# Side-chain changes in a minibinder against a YceI-like protein

The target is a lipid/polyisoprenoid-binding YceI-like domain-containing protein from Cytophagales.

Target sequence: MKTNMISNVRNTFLLVLVLAFAANAQTYKQTGDSYLNVAGKSTLHDWTMTSKEPVLQVAFEMGSDGLPAQVKTLTLTVPAQSLKSQHSAMDKNAYSSLKTDKFKNITFVLTSAKVTKGSIECSGNLTIAGTTKPVTLTATVTTKDGGILHCTGSKTFKMSEYQVEPPTFMFGTVKTGDEITVTFNVDLSLVKA

Starting binder sequence: ESIKEQAAKLIKQAIGFPGIPDIIMDIMDLVADYEDADDDDSEELYEKIMKKMEKLKKLMKKQ

The two are predicted to dock like this:
Amino acid sequence: MKTNMISNVRNTFLLVLVLAFAANAQTYKQTGDSYLNVAGKSTLHDWTMTSKEPVLQVAFEMGSDGLPAQVKTLTLTVPAQSLKSQHSAMDKNAYSSLKTDKFKNITFVLTSAKVTKGSIECSGNLTIAGTTKPVTLTATVTTKDGGILHCTGSKTFKMSEYQVEPPTFMFGTVKTGDEITVTFNVDLSLVKA
Amino acid sequence: ESIKEQAAKLIKQAIGFPGIPDIIMDIMDLVADYEDADDDDSEELYEKIMKKMEKLKKLMKKQ
């Protein structure tokens, strides 16, 4: 009777320890002043639009250096109408070109990642205005105080790759270039300790 | 000729002038707002567009 109780306590203690070691992946979410910029050219001037509402959820396996060692899952959602400029004409035309009445969100869903110290090469499916295409982008990851991970990167691509016609204004008097550069600056914090 | 057509012609002439993109963007914003406006707001917006177009014409003369 005593031997069986001692064995059961050790088995329960080992199970708890195994569960503690098996909980390697941790969920992170965007925090603070996270944002995403879109920049391009036009026949009038260079322009930018900014979203301050990226929704990013990432499951990392963390390395001993406090940086990600592996990325298990990653989903980015950007409400299309969260993209704003200082110009209502630009915003309205962008939303029309993105068909935001039908396609509310721009999304990226990870398919694979290659982690090098402080750098993550993410491959995934990017959906813009109902068109989905595989893309690869690289993020630089550094640490901040409080366990915050600071992620930056950029990607250049063409609106026409997603069947988005570059907007024009004033009967074609002002035309936007097809090429855009997306730059992201996202802080991630641990959701569940 | 609509106010948008008038603005488009002026902007086409103005794009080649240095240092005036801000007033062109202001006109484009006002025209976009005018196209979405109800009757009460559209008269005020029309007057704002006309004022900005006059200002643009003056800036183009100064070069």
């Amino acid at each position: 009777m005593k031997t069986n109780m001692i064995s059961n306590v050790r088995n329960t203690f080992l199970l708890v320890l195994v569960l503690a070691f098996a909980a390697n992946a941790q969920t992170y979410k965007q925090t603070g002043d996270s944002y995403l910029n879109v920049a391009g050219k036009s026949t009038l001037h260079d322009w930018t639009m900014t979203s301050k509402e990226p929704v990013l959820q990432v499951a990392f396996e963390m390395g001993s250096d406090g940086l990600p060692a592996q990325v298990k899952t990653l989903t980015l959602t950007v409400p299309a109408q969260s993209l704003k400029s200082q110009h209502s004409a630009m915003d309205k035309n962008a939303y029309s070109s993105l068909k935001t009445d039908k396609f509310k969100n721009i999304t990226f869903v990870l398919t694979s990642a290659k982690v090098t110290k402080g750098s993550i090469e993410c491959s995934g499916n990017l959906t813009i205005a109902g068109t989905t295409k595989p893309v690869t982008l690289t993020a630089t990851v550094t640490t901040k105080d409080g366990g915050i991970l600071h992620c930056t990167g950029s990607k250049t691509f063409k609106m026409s790759e997603y069947q988005v016609e570059p907007p024009t204004f004033m009967f074609g008097t002002v035309k936007t270039g097809d090429e855009i550069t997306v730059t992201f600056n996202v802080d991630l914090s641990l959701v569940k300790a | 000729e609509s106010i948008k057509e008038q603005a488009a012609k002026l902007i086409k002439q103005a794009i080649g002038f240095p240092g005036i993109p801000d007033i062109i963007m202001d006109i484009m914003d006002l025209v976009a707002d005018y196209e979405d406006a109800d009757d009460d707001d559209s008269e005020e917006l029309y007057e704002k567009i006309m004022k900005k177009m006059e200002k643009l014409k003056k800036l183009m003369k100064k070069q």

All structures and effects on binding described here come from computation, not experiment.

## Ile24Ser

Ile24, in the binder's second helix, packs against target Leu44. The Ile24Ser variant is predicted to perform worse than the starting design, which remains the template, the best design so far. Serine still reaches Leu44, but a small polar side chain probably covers a leucine less well. Elsewhere, binder Lys12 replaces Ile15 against target Thr173, and binder Asp33 loses its hydrogen bond to target Ser88.

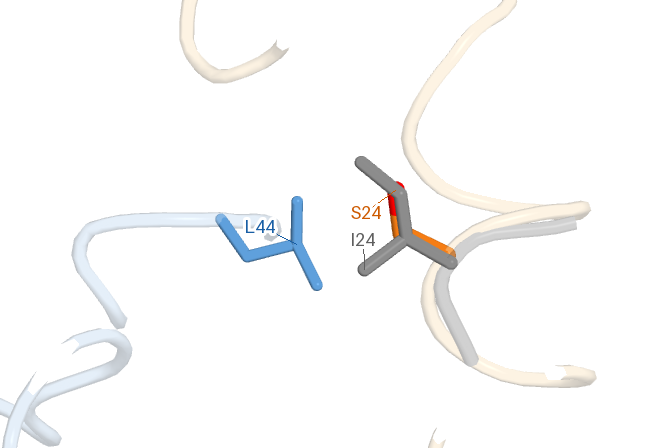
Ile24Ser beside target Leu44, with the old side chain in gray, the new one in orange and target residues in blue. Here and below, any dashes link polar atoms that lie close in one sampled model; the discussion ignores those that don't recur across predictions.

## Lys4Arg

Lys4, in the binder's first helix, lies against target Met170 and Phe171. Lys4Arg brings a predicted loss of affinity and is set aside. Arginine keeps the positive charge and the contact with Phe171, but not that with Met170. Its broad guanidinium group may fit this hydrophobic spot less well.

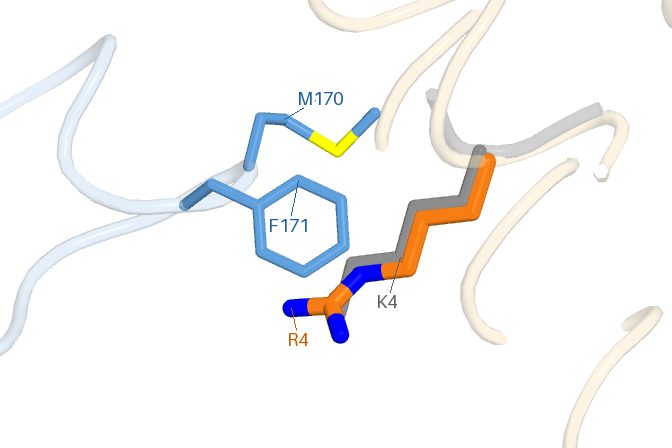
Lys4Arg with target Met170 and Phe171.

## Met28Leu

Met28, midway along the binder's second helix, contacts target Phe169 and Met170. Once Met28Leu is introduced, the modelled binding becomes far weaker, and the template stands. Leucine holds Met170 but not Phe169, and the bond from binder Asp33 to target Ser88 disappears. The site seems to need the reach and flexibility of an unbranched chain, beyond hydrophobicity alone.

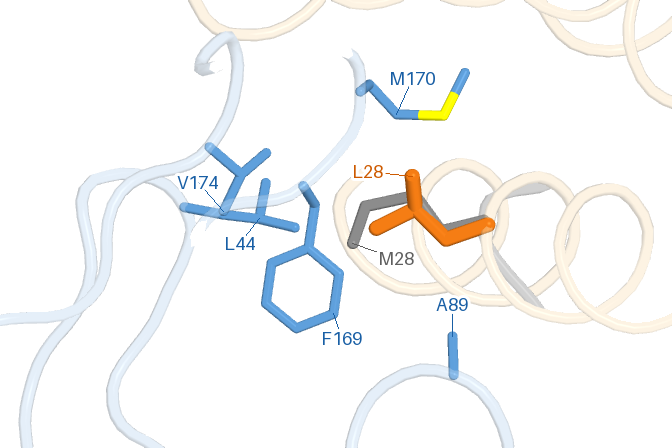
Met28Leu among target Leu44, Ala89, Phe169, Met170 and Val174.

## Pro21Thr

Pro21, near the start of the binder's second helix, rests on target Leu44. The binder bearing Pro21Thr is expected to engage the target more tightly, and it becomes the template. Threonine touches both Leu44 and its neighbour His45, although binder Ile15 loses its packing against target Thr173. With a methyl and a hydroxyl group, threonine plausibly suits a loop that places a hydrophobic residue beside a polar one.

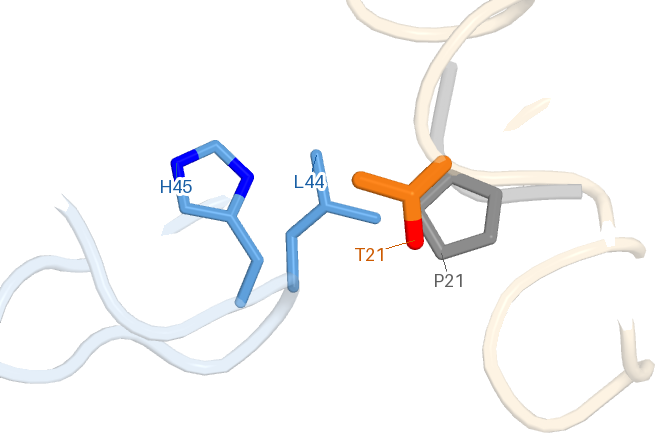
Pro21Thr with target Leu44 and His45.

## Glu5Arg + Ala32Ser

Glu5, in the binder's first helix, touches target Phe171, while Ala32, in the second, sits against target Ala89. In this variant, predicted binding is stronger than in the template, and both changes are carried forward. Each new residue keeps its predecessor's partner. Arginine can interact favorably with an aromatic ring, and serine adds a hydroxyl near target Lys92, but the gain cannot be assigned to either alone.

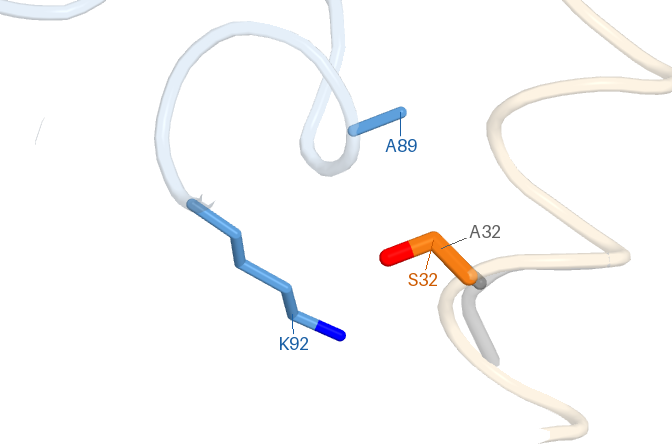
Ala32Ser with target Ala89 and Lys92.

## Met50Glu

Met50 belongs to the binder's third helix and has no persistent contact with the target. Given Met50Glu, the binder is predicted to bind much as before, so methionine stays. Glutamate also finds no partner, which probably explains why the added charge matters so little.

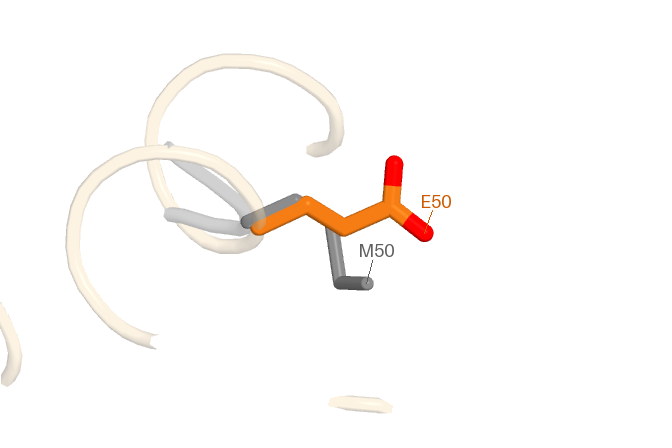
Met50Glu, with no target residue near enough to be drawn.

## Lys4His + Ala7Gly + Ile15Leu

In the template, Lys4 packs on target Met170 and Phe171, Ala7 grazes Met170, and the loop residue Ile15 only brushes target Thr43, Leu44, Thr173 and Val174. The variant performs far worse in the prediction and is discarded. His4 retains only Phe171, and Gly7 stays marginal. Leu15 now packs on Leu44, and binder Glu35 forms a salt bridge with target Lys92, yet these additions do not compensate. Glycine may destabilize the first helix, though its effect is not isolated.

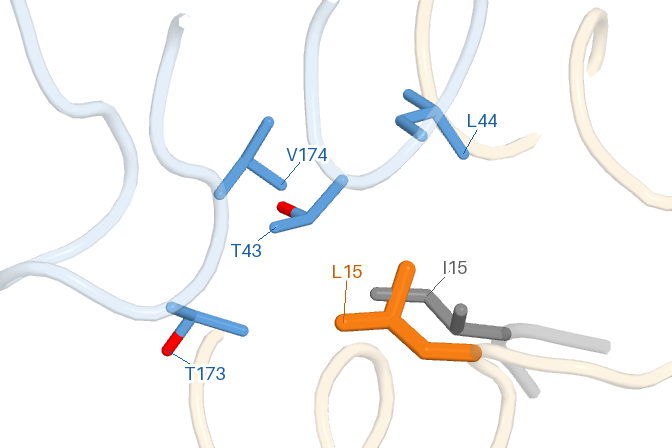
Ile15Leu among target Thr43, Leu44, Thr173 and Val174.

## Lys4Gln + Lys57Arg

Binder Lys4 spans target Met170 and Phe171, whereas Lys57, in the third helix, has no steady partner. Predicted affinity is about level with the template, which is retained. Gln4 touches only Phe171, Arg57 remains out of contact, and binder Ala8 gains packing on Phe171. Since glutamine gives up Met170 just as arginine does, that lost contact alone is unlikely to explain the Lys4Arg result.

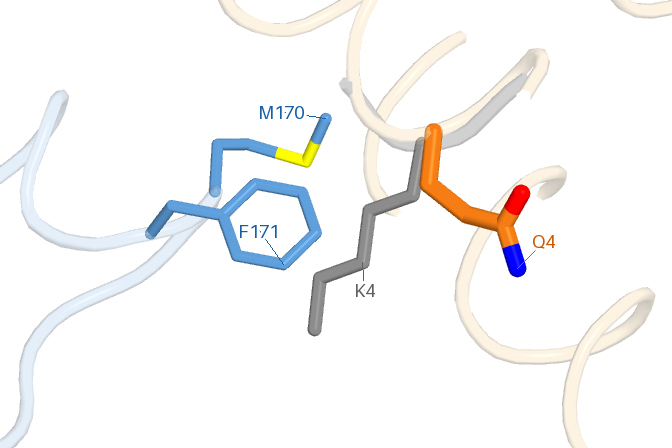
Lys4Gln with target Met170 and Phe171.

## Ile20Ala + Met25Leu + Lys58Glu

In the binder's second helix, Ile20 makes glancing contact with target Leu44, and Met25 packs against target Leu44, His45 and His87. Lys58, in the third helix, has no lasting contact. With these changes the design becomes a tighter binder in the model, and it is the new template. Leu25 keeps all of methionine's partners, while Ala20 and Glu58 engage none. The less flexible leucine may fill the same space at a lower entropic cost, but the contacts do not reveal which change helps.

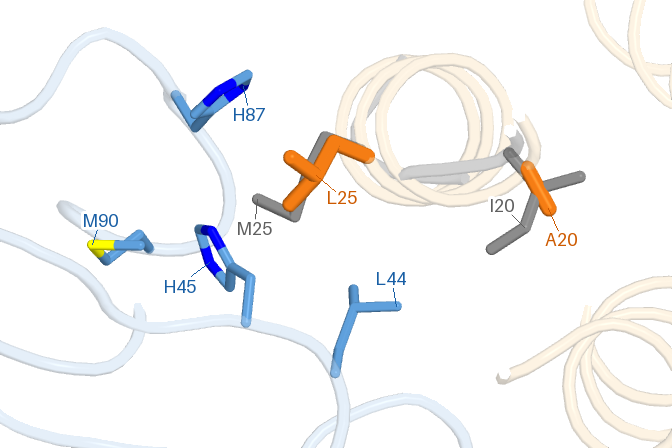
Met25Leu and Ile20Ala with target Leu44, His45, His87 and Met90.

## Ala8Phe + Met28Phe + Asp36Asn

Binder Ala8, in the first helix, packs on target Met170. Met28 touches target Phe169 and Met170, and Asp36, late in the second helix, forms a salt bridge with target Lys92. The binder bearing these changes is predicted to engage the target far less tightly and is not kept.

Both rings add partners, Phe171 for Phe8 and Ala89 for Phe28. However, binder Lys4 and Val31 lose Met170, binder Ile11 loses target Thr173, and the neutral Asn36 hardly reaches Lys92. The rings may prop the surfaces apart, and the missing salt bridge may add to the cost.

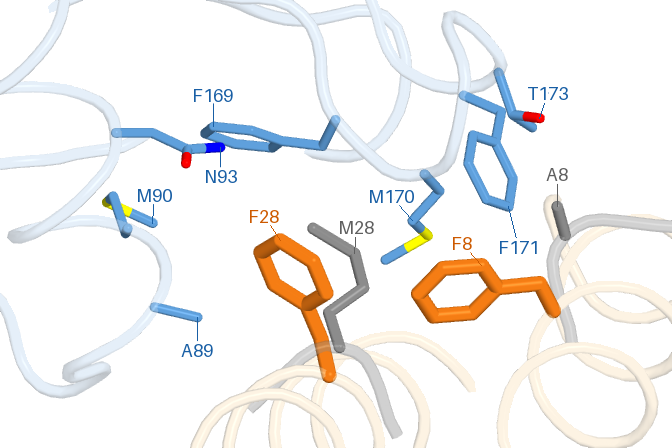
Met28Phe and Ala8Phe with target residues including Ala89, Phe169, Met170, Phe171 and Thr173.

## Lys4Leu + Ala8Gly + Asp29Gln

Binder Lys4 and Ala8 both touch target Met170, and Lys4 also reaches Phe171. Asp29, in the second helix, packs against target His87 and hydrogen-bonds to it and to the backbone of Ser88 and Ala89. Modelled binding is weaker in this variant, so the template is unchanged.

Leu4 keeps only Phe171, and Gly8 merely skims Met170 and Thr173. Gln29 preserves the backbone bonds, adds a bond to Ser88 and packs on Ala89, but leaves His87. Binder Thr21 loses target His45, while binder Lys12 and Met28 gain target Thr173 and Val174, respectively. Looser contact with Met170 and the histidines could account for the decline.

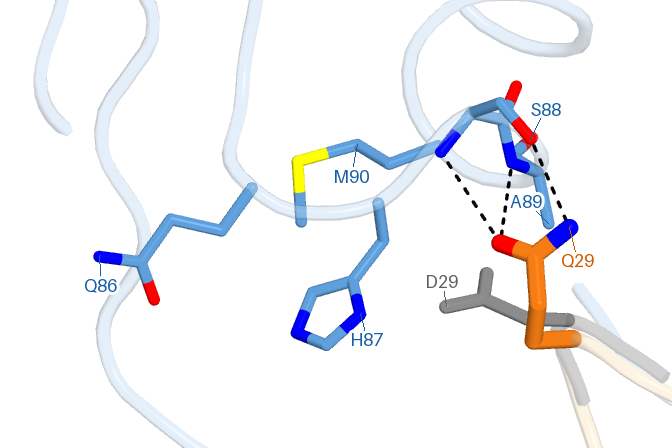
Asp29Gln beside target Gln86, His87, Ser88, Ala89 and Met90.

## Leu25Ile + Met28His

Binder Leu25 lies against target Leu44, His45 and His87, and Met28 against target Phe169 and Met170. Given both changes, the binder is expected to bind far worse, and neither is adopted. The model yields no reliable placement of the binder, so new contacts cannot be described. A β-branched residue in the helix and a polar ring at a hydrophobic site are both possible causes.

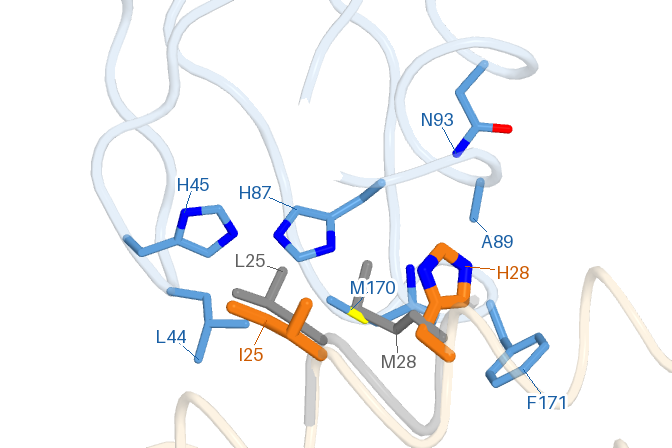
Met28His and Leu25Ile with target residues including Leu44, His45, His87 and Met170.

## Ala8Ser + Met28Gln

Binder Ala8 and Met28 both contact target Met170, with Met28 also touching Phe169. The variant is predicted to perform on par with the template, which stays in place. Ser8 keeps its packing and adds hydrogen bonds to target Thr173 and the Met170 backbone. Gln28, unbranched along its stem and similar in length to methionine, retains both partners. Shape may therefore matter most at position 28, although the serine's bonds could be masking a penalty.

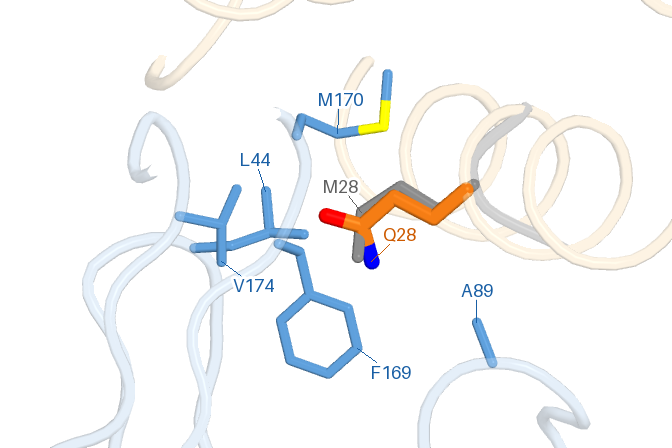
Met28Gln among target Leu44, Ala89, Phe169, Met170 and Val174.

## Ala7Gln

Ala7, in the binder's first helix, sits at the fringe of target Met170. Ala7Gln gives a computed loss of affinity and is dropped. Glutamine comes no closer to packing there, while binder Lys4 and Met28 both lose Met170 and binder Lys12 meets target Thr173. The longer side chain seems to disturb its neighbours' fit without contributing itself.

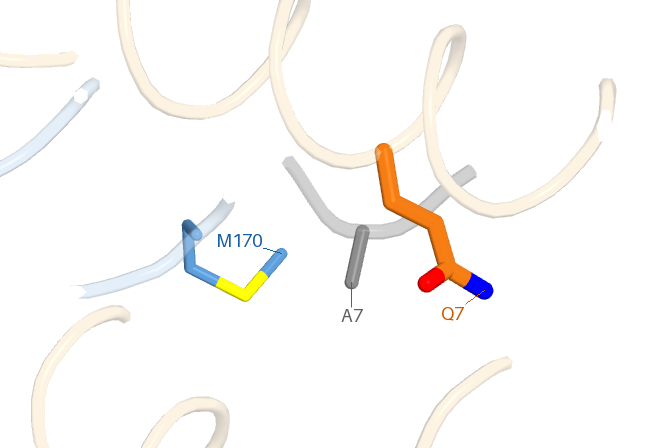
Ala7Gln beside target Met170.

## Ala8Ile

Binder Ala8 presents its methyl group to target Met170. Once Ala8Ile is introduced, the design becomes a weaker binder in the prediction, so alanine is retained. Isoleucine touches both Met170 and Phe171, and binder Lys12 gains target Thr173, but binder Lys4 loses Met170 and Arg5 loses Phe171. As suspected for phenylalanine, extra bulk here appears to displace neighbouring contacts.

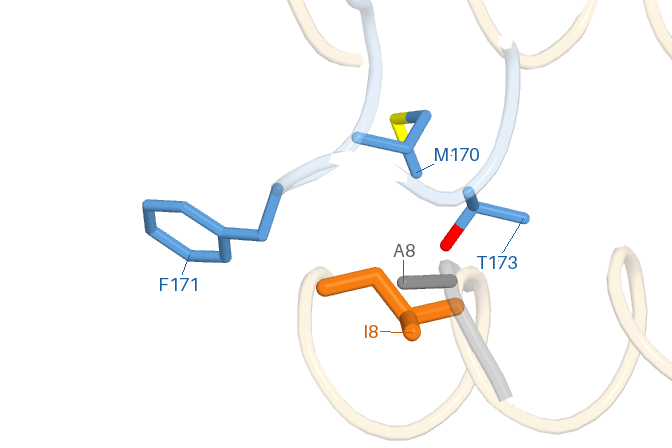
Ala8Ile with target Met170, Phe171 and Thr173.

## Ile24Phe + Asp33Trp

In the binder's second helix, Ile24 packs on target Leu44, and Asp33 now makes only slight contact with target Ser88. The binder bearing both changes is predicted to engage the target far less tightly, and the template is kept. Phe24 still meets Leu44, and Trp33 both packs against Ser88 and hydrogen-bonds to it. These contacts do not explain the loss.

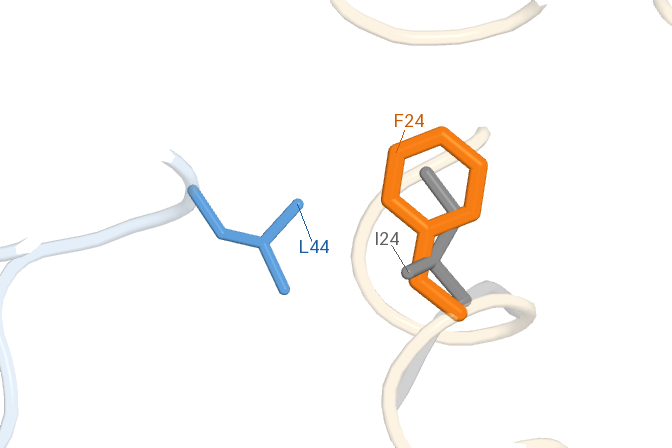
Ile24Phe beside target Leu44.

## Ile24Leu + Leu25Ile + Met28Pro

Binder Ile24 and Leu25 share target Leu44, Leu25 also touches His45 and His87, and Met28 contacts target Phe169 and Met170. Predicted binding is far weaker in this variant, and it is not carried forward.

The interface rearranges. All three new residues touch Met170, with Ile25 keeping His87 and Pro28 reaching Phe171, but none packs on Leu44. Binder Lys4 and Ala8 lose Met170, Phe171 trades binder Arg5 for Ile11 and Val31, and binder Ile15 meets target Thr173. Proline lacks the amide hydrogen needed in mid-helix and may distort the binding face, though the other changes could contribute.

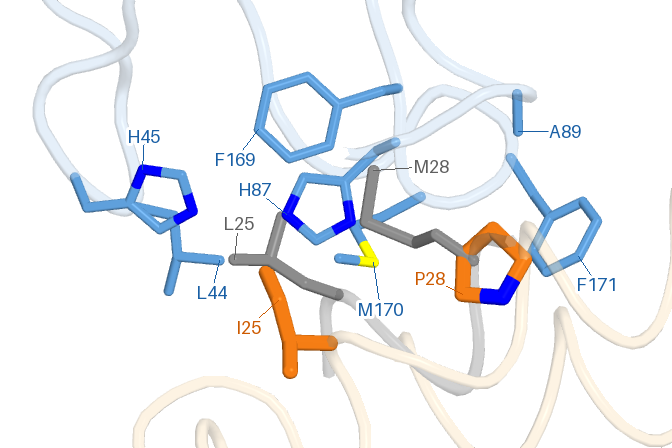
Met28Pro and Leu25Ile with target residues including Leu44, His87, Phe169, Met170 and Phe171.

## Glu5Arg + Ile20Ala + Pro21Thr + Met25Leu + Ala32Ser + Lys58Glu

The best design overall combines these changes. It is predicted to bind far better than the starting design, and its interface is modelled with confidence.

Final binder sequence: ESIKRQAAKLIKQAIGFPGATDIILDIMDLVSDYEDADDDDSEELYEKIMKKMEKLKELMKKQ

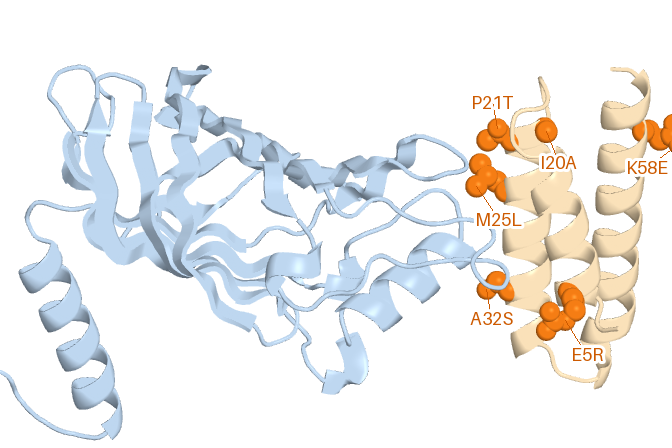
The final complex, with the target in pale blue, the binder in pale orange and side chains that differ from the start as orange spheres.

## What the target asks of a binder

The predictions favor close packing around the target's Phe169, Met170 and Phe171, supplied by binder Lys4, Arg5, Ala8, Ile11, Met28 and Val31. Position 28 appears to need a long, flexible side chain: methionine, or possibly glutamine when paired with Ser8. Positions 7 and 8 are best kept small, with alanine serving at both, and position 4 suits lysine or perhaps glutamine.

At the target's Leu44 and His45, the predictions favor threonine at binder position 21 and medium-sized aliphatic residues, Ile24 and Leu25, beside it. The target stretch from His87 to Lys92 takes polar partners. Binder Asp29 bonds to His87 and the adjacent backbone, Ser32 hydrogen-bonds to Lys92 in the final model, and Asp36 forms a salt bridge with that lysine. The positions tested in the third helix make no steady contact.

The changes to avoid on their own evidence are Lys4Arg, Ala7Gln, Ala8Ile, Ile24Ser and especially Met28Leu. Glycine in the first helix, rings or proline at position 28, and aromatic residues at 8, 24 or 33 occur only in combinations with poorer predicted binding, so they are suspect without being individually implicated. Throughout, the predictions favor side chains that preserve their neighbours' fit over larger ones that simply touch more of the target.